# Side-chain swaps in a minibinder against an amidohydrolase

The target is an amidohydrolase from Bacteria candidate phyla.

Target sequence: MIYLLINAVVHTHDDSLPIAQALAVRDGRIVEVGGSDEILWLREDDYEVIDLDGRTVVPVSGMLAPGKPANFNVLDGENTVEAWLEGVRRMVRP

Starting minibinder: DPEFEAGMDALYKAAHDLGQRDVILALFSFKRQVDAARSSGERDAALEESLARIRELIAASDMGPEDKRELLGKIERTLRELIAELNQ

The two are predicted to dock like this:
């Protein structure tokens, strides 16, 4: 499953690109991080586009960069609302 | 640089319209290399390395011969023009 997560504040923990606005996830790994408009060019019919509505994305550990595991939390304010582990999306119960 | 960004966006669109995701990823890699480059020599090296990779990807693709020729031609022309502009 391939996901394009857009419209976010992505804290990459990668000094070469500390903040991004989108990321692409494929088969449990990050394919790319960058601007939302750039990432959307990767879209194909079988991709899922997820608009994160300005939410913050933070890595569980390490960094969010091409080739790295897709391990991150999606935050709404101070609250974790999604947890992604090796590309598996889990909604955090309200 | 708005003109560089517009040129890259045109290439992303052309590759997207032909279903060539690996070409889009190679174009992202090119842009990262150019953004990090500190000299015209480094920009020229990024150009030639990226064109070599893109030629391979297009050759290996399932596109028809005319689409291969048109996409590769557009990419080569555009990337060379963008680098020439940056190097002046």
């Amino acid at each position: 499953m391939i996901y394009l997560l857009i419209n976010a504040v992505v804290h990459t923990h990668d000094d070469s690109l500390p903040i991004a606005q989108a990321l692409a996830v494929r088969d449990g790994r990050i394919v790319e991080v960058g601007g939302s408009d750039e990432i959307l060019w990767l879209r194909e019919d079988d991709y899922e586009v997820i608009d994160l509505d300005g939410r913050t994305v933070v890595p569980v550990s390490g960094m969010l960069a091409p080739g790295k595991p897709a391990n991150f939390n999606v935050l709404d304010g101070e609250n974790t609302v999604e947890a992604w582990l090796e590309g598996v999306r889990r909604m955090v119960r309200p | 640089d708005p003109e560089f960004e517009a040129g890259m966006d045109a290439l992303y669109k052309a590759a997207h319209d032909l279903g060539q995701r690996d070409v889009i990823l190679a174009l992202f890699s090119f842009k990262r290399q150019v953004d990090a480059a500190r000299s015209s020599g480094e920009r020229d090296a990024a150009l030639e390395e990226s064109l070599a990779r893109i030629r391979e990807l297009i050759a290996a693709s399932d596109m028809g011969p005319e689409d291969k020729r048109e996409l590769l031609g557009k990419i080569e022309r555009t990337l060379r023009e963008l680098i020439a502009e940056l190097n002046q």

Every structure here, and every gain, loss or lack of change, is a computed estimate rather than a measurement.

## Helix 2 and the target's acidic side chains

The first mutant swaps R to K at position 21, and predicted binding is essentially unchanged. In the binder's helix 2, R21 hydrogen bonds to and rests against the target's Y47, but lies near the like-charged target R26. K21 still touches Y47 and trades the hydrogen bond for a salt bridge with target E44, apparently an even exchange. The starting design remains the running best.

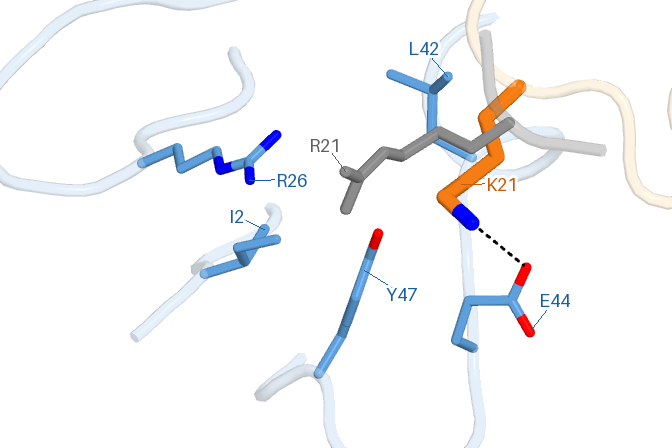
R to K at position 21 near target R26, E44 and Y47, with the old side chain gray, the new one orange and target residues blue. Throughout, dashed lines are the polar contacts of just the one model drawn; a bond that most other predictions lack is treated as absent in the text.

Swapping F to Y at position 28 and K to G at position 31 is predicted to destabilize the complex. In helix 2, F28 lies against the target's E32, E38 and L42, while K31 forms a salt bridge with E38. The mutant has no reliable pose. Glycine cannot make that bridge and tends to weaken helices, but either swap could be responsible, and neither is kept.

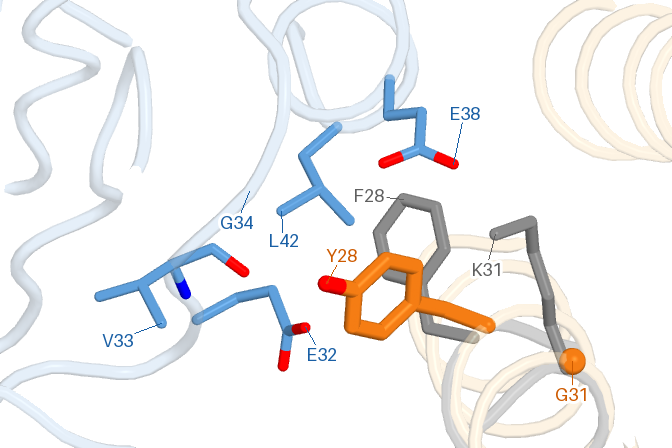
F to Y at position 28 and K to G at position 31, overlaid on the earlier pose near target E32, E38 and L42.

## Around the target's W41 and L42

With D to E at position 9 and L to I at position 25, the binder is predicted to bind better. Position 9, in helix 1, only grazes the target's W41 before and after. In helix 2, L25 touches target V31 and L42, whereas I25 here touches only V31. These contacts do not explain the gain, and both swaps enter the running best.

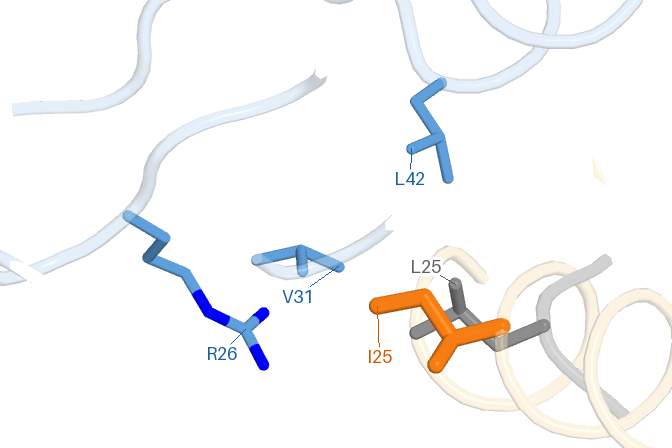
L to I at position 25, with target R26, V31 and L42.

The swap of I to L at position 24 is computed to be strongly unfavorable. Binder I24, in helix 2, sits against the target's L42, and with leucine the model cannot place the binder confidently. The two side chains are similar in size and hydrophobicity, so the position of the branch probably matters. I24 stays.

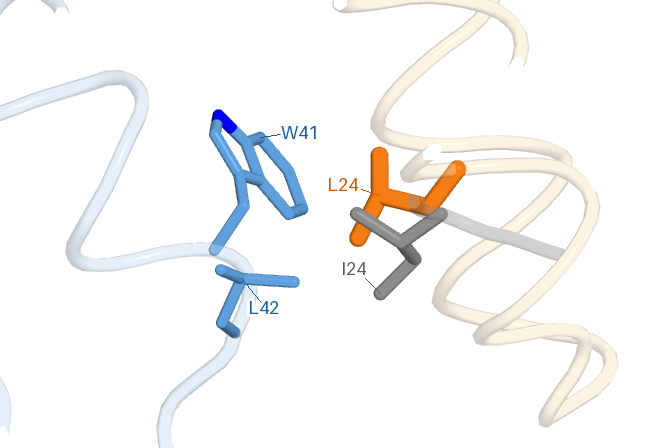
I to L at position 24, beside target W41 and L42.

A mutant combining E to W at position 9 with R to V at position 21 is much less likely to bind, by the model, and is dropped. Tryptophan adds bulk where E9 only brushes the target's W41, and valine cannot reproduce the hydrogen bond from R21 to target Y47. No dependable pose emerges to show which change matters more.

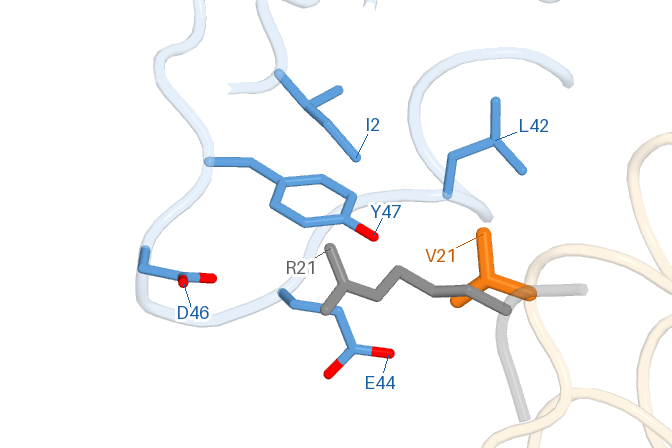
R to V at position 21, near target L42, E44 and Y47.

Pairing E to Q at position 9 with F to Q at position 28 is predicted to destabilize the complex severely, so the running best stands. The binder's placement becomes uncertain. Since E9 has little target contact, the likelier cause is the loss of the F28 ring from the target's E32, E38 and L42, though this mutant does not separate the swaps.

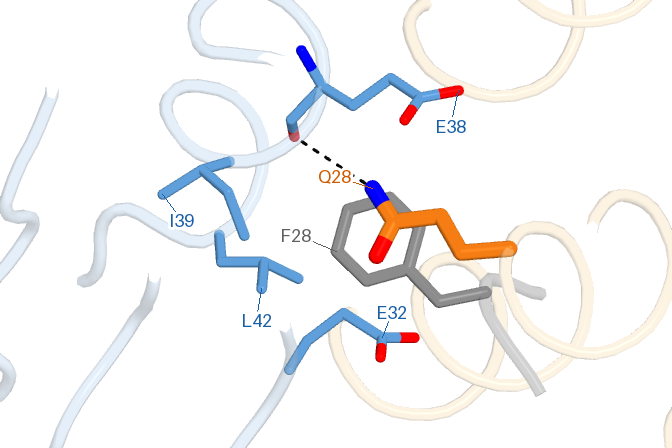
F to Q at position 28, facing target E32, E38, I39 and L42.

## Along helix 2, from position 21 to position 32

The binder is predicted to bind worse with R to K at position 21 and I to L at position 25. K21 leaves the target's Y47 for a salt bridge with E44, and L25 reaches target L42 as well as V31. Elsewhere, binder R32 gains a salt bridge to target D14, while binder H16 loses a hydrogen bond to the backbone of target R43. Added salt bridges evidently do not ensure a gain, and both swaps are discarded.

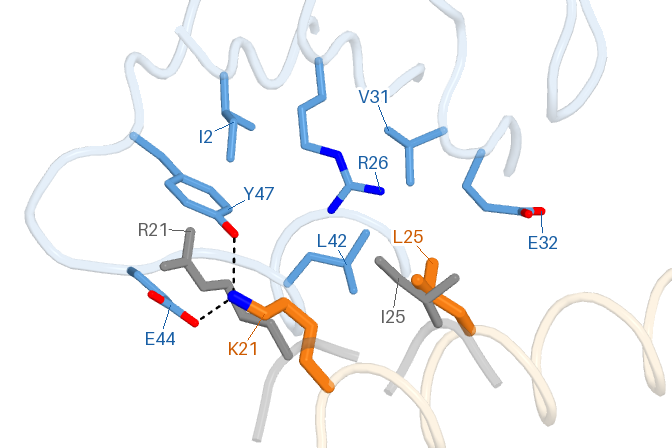
R to K at position 21 and I to L at position 25, with target V31, L42, E44 and Y47.

Changing R to Q at position 32 is computed to be highly unfavorable. Binder R32 forms a salt bridge with E32 on a target strand and leans on P66 in a target loop. Glutamine is shorter and uncharged, which may be why the model finds no convincing pose. R32 is retained.

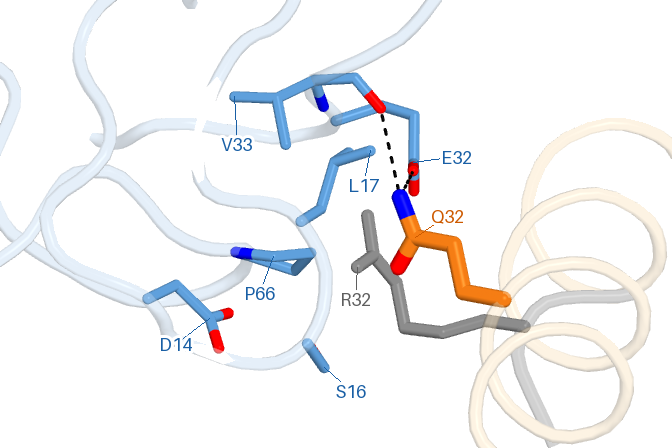
R to Q at position 32, near target D14, E32 and P66.

Together, R to A at position 21 and R to I at position 32 make the binder far less likely to bind, by the model. Alanine cannot hydrogen bond to the target's Y47, isoleucine cannot pair with its E32, and the pose is unresolved. This fits a need for R32, although the share of each swap is unknown. Neither is carried forward.

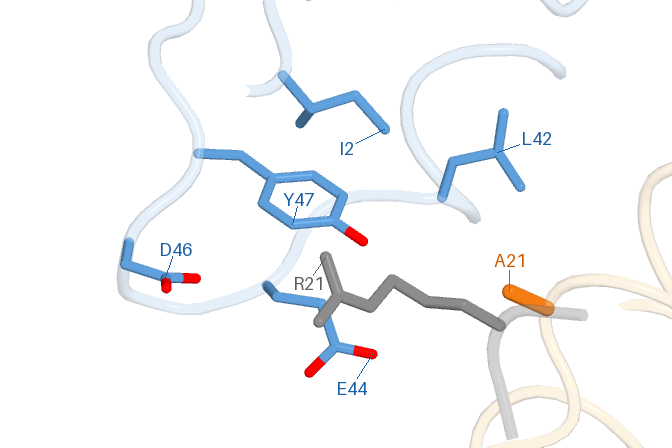
R to A at position 21, near target L42, E44 and Y47.

The single swap of R to Q at position 21 is predicted to stabilize the complex. The hydrogen bond to the target's Y47 disappears, but Q21 lies against target L42, E44 and Y47 together. A neutral, medium-length side chain seems to fit between this helix and loop better than a long positive one. Q21 joins the running best.

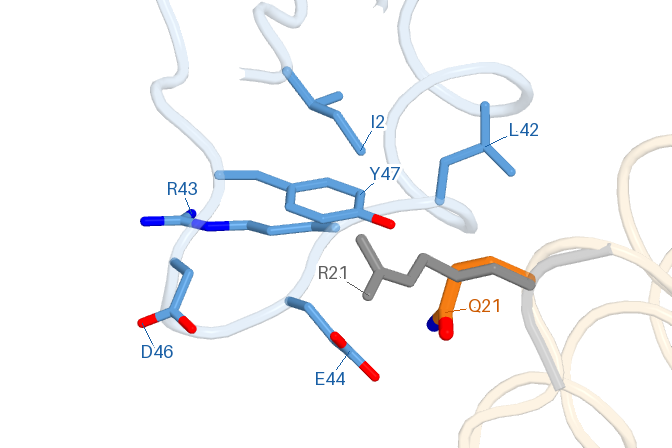
R to Q at position 21, among target L42, E44 and Y47.

## Position 28 and the target's helix

On its own, F to Y at position 28 is predicted to bind much worse and is not kept. The F28 ring rests on the target's E32, E38 and L42, and adding a hydroxyl leaves the binder without a trustworthy pose. A buried hydroxyl needs a hydrogen-bond partner, which it may not find in this design.

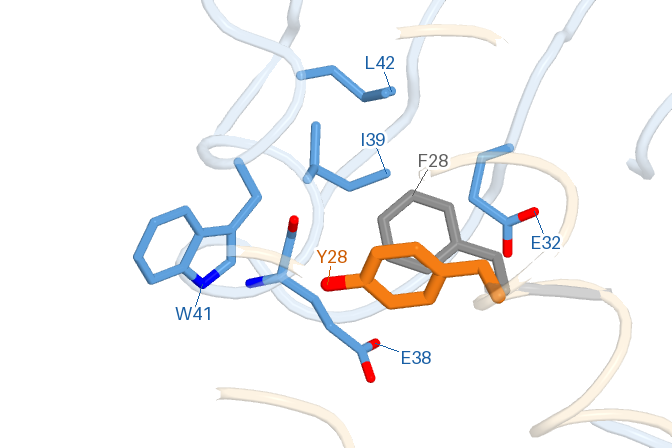
F to Y at position 28, superposed on the earlier pose beside target E32, E38, I39 and L42.

Combining F to Y at position 28 with D to N at position 44 is also computed to be very unfavorable. Binder D44 lies in helix 3 and has no lasting contact with the target. Removing its charge does not restore a reliable pose for the tyrosine mutant, and the running best is unchanged.

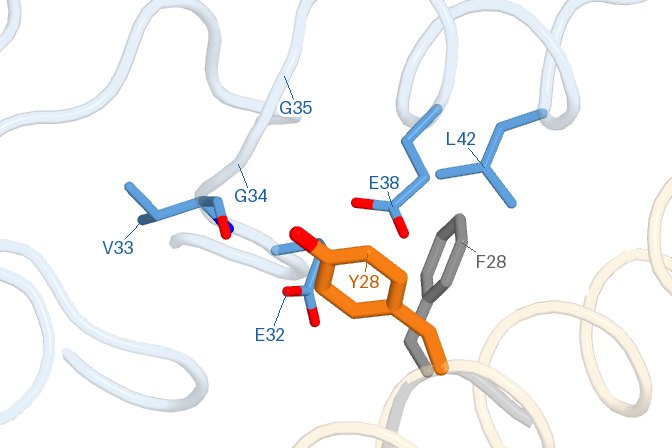
F to Y at position 28, overlaid on the earlier pose near target E32, E38 and L42.

A mutant with Q to V at position 21 and F to V at position 28 is less likely to bind, by the model. V21 keeps only the target's E44, and V28 only its E32, so both lose L42. Binder K31 and R32 gain packing against target E38 and L17, respectively, but this apparently does not compensate for the smaller side chains. The mutant is set aside.

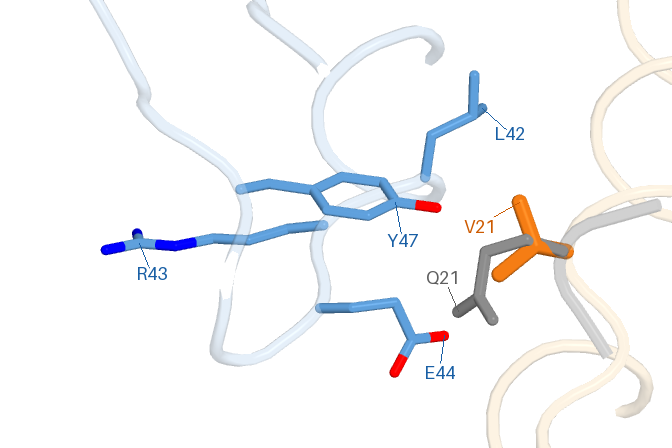
Q to V at position 21, with target L42, E44 and Y47.

Swapping F to Y at position 28 and D to L at position 35 is predicted to stabilize the complex. Y28 keeps the target contacts of F28, adds I39 and hydrogen bonds to the backbone of E38. Binder R32 gains a salt bridge with target D14, while Q21 loses touch with target E44.

Because Y28 alone fares poorly in the same background, L35 makes the difference for the tyrosine, yet position 35 has no persistent target contact with either residue. Leucine favors helices more than aspartate and may steady helix 2, but this is an inference, and L35 is not tested alone. Both swaps pass into the running best.

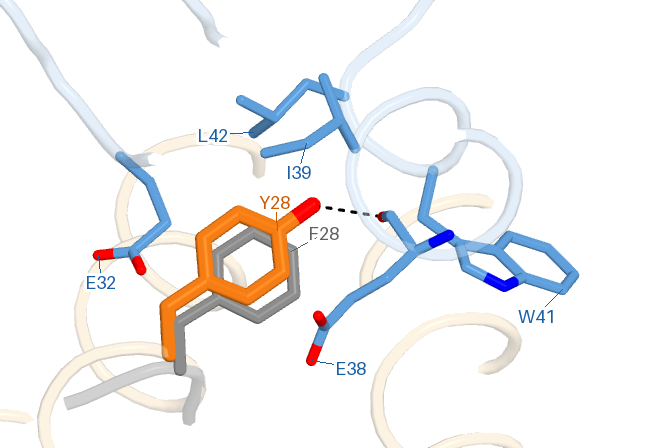
F to Y at position 28, with target E32, E38, I39 and L42.

The pair of I to V at position 24 and Y to I at position 28 is computed to be unfavorable. V24 touches the target's W41 as well as L42, but I28 gives up target I39 and the hydrogen bond to the E38 backbone. Binder H16 loses its bond to the target's W41 backbone, and R32 its bridge to D14. New packing by binder K31 and R32 seems insufficient to offset these losses, so I24 and Y28 remain.

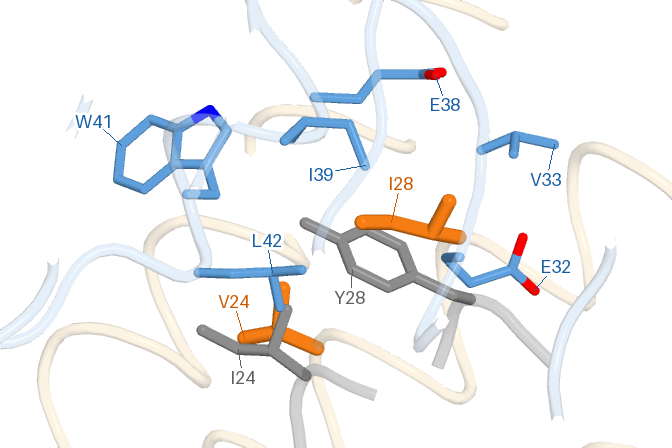
Y to I at position 28 and I to V at position 24, near target E38, I39, W41 and L42.

Replacing Y with S at position 28 is predicted to destabilize the complex greatly, and the swap is rejected. No credible pose is found. Serine keeps a hydroxyl but is probably too short to reach the target's E38 backbone or to cover I39 and L42 as the ring does.

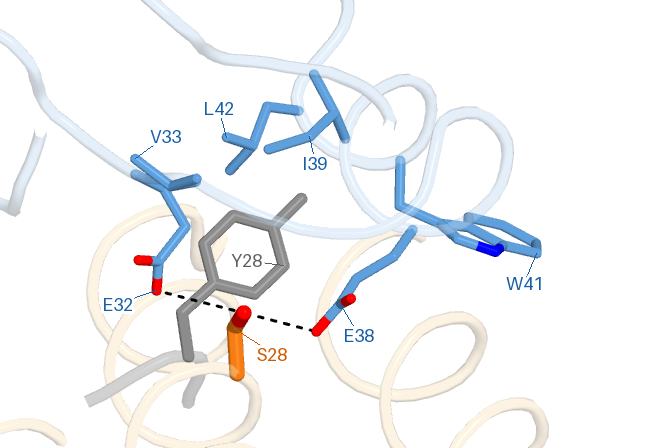
Y to S at position 28, facing target E32, E38, I39 and L42.

## The polar flanks of the interface

Reverting Q to R at position 21 yields a mutant predicted to bind far worse. Q21 rests on the target's L42 and Y47, whereas R21 only skims its I2, L42 and E44 and does not recover the earlier hydrogen bond to Y47. Arginine appears to fit poorly now that Y28 and L35 are present, and Q21 stays.

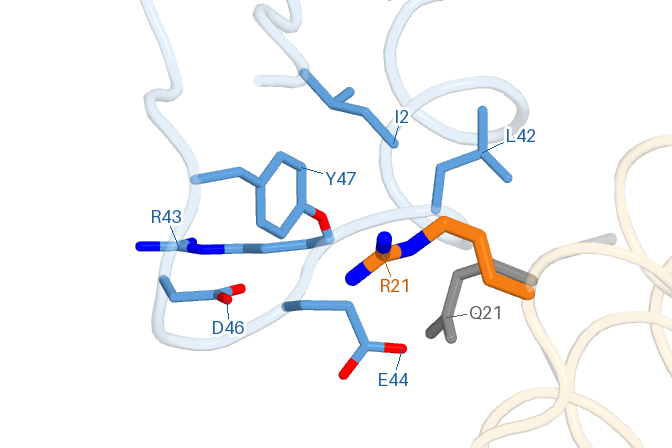
Q to R at position 21, near target I2, L42, E44 and Y47.

With Y to I at position 28 and K to E at position 31, the binder is much less likely to bind, by the model. I28 keeps the packing of Y28 but not its hydrogen bond, and E31 replaces a salt bridge to the target's E38 with a clash of like charges. Binder Q21 gains hydrogen bonds to target E44 and the L42 backbone, while E9, Y12 and H16 in helix 1 lose interactions with target W41 or E38. The earlier I28 mutant suffers less, which suggests that the charge reversal adds to the damage. Neither swap is adopted.

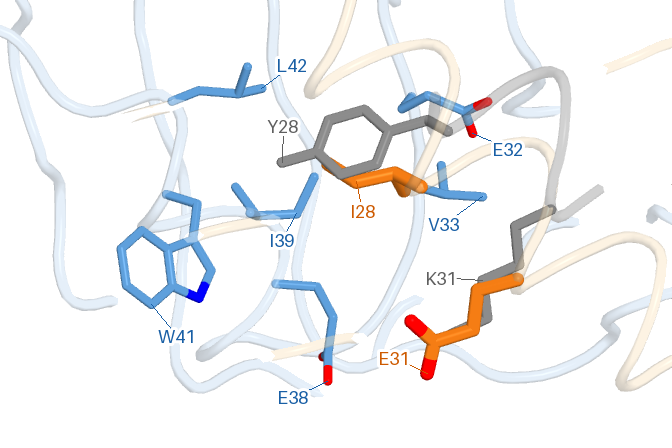
Y to I at position 28 and K to E at position 31, with target E32, E38, I39 and L42.

Swapping Y to R at position 12 and R to P at position 32 is computed to be strongly unfavorable, and the running best holds. Binder Y12, in helix 1, hydrogen bonds to the target's E38 and lies against E38 and W41, while R32 bridges target D14 and E32. The mutant has no well-defined pose. Proline removes the charge and may distort helix 2, but losing the Y12 ring could also contribute.

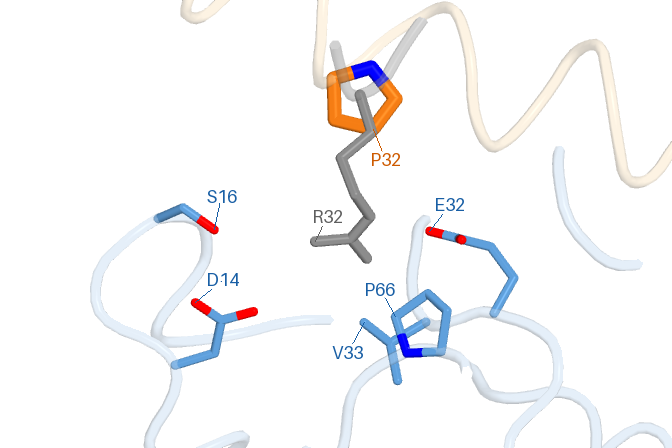
R to P at position 32, superposed on the earlier pose near target D14, E32 and P66.

## The interface as a whole

The best design overall carries D to E at position 9, R to Q at 21, L to I at 25, F to Y at 28 and D to L at 35. It is predicted to bind far better than the starting design, with a confidently modelled interface.

Final minibinder: DPEFEAGMEALYKAAHDLGQQDVIIALYSFKRQVLAARSSGERDAALEESLARIRELIAASDMGPEDKRELLGKIERTLRELIAELNQ

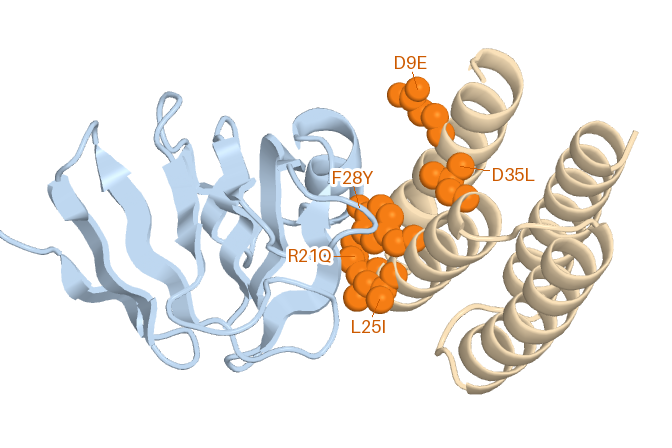
The whole final complex, with the target pale blue, the binder pale orange and side chains that differ from the start as orange spheres.

The predictions favor a binder that covers the target's helix from E38 to L42 with both helices 1 and 2. In helix 1, E9, Y12, K13 and H16 surround the target's W41, with Y12 and H16 also making hydrogen bonds, though none is tested alone. In helix 2, the preferred residues are isoleucines at 24 and 25 against target L42 and V31, a neutral glutamine at 21 against target L42 and Y47, and an aromatic ring at 28. Tyrosine there is favored only alongside L35, and phenylalanine otherwise.

Around this core, the model favors complementary charges: binder K31 against target E38, R32 against target D14 and E32, and the untested D22 against target R26. The changes to avoid are leucine at 24, a small or non-aromatic side chain at 28, loss of the positive charge at 31 or 32, and arginine at 21 once Y28 and L35 are in place.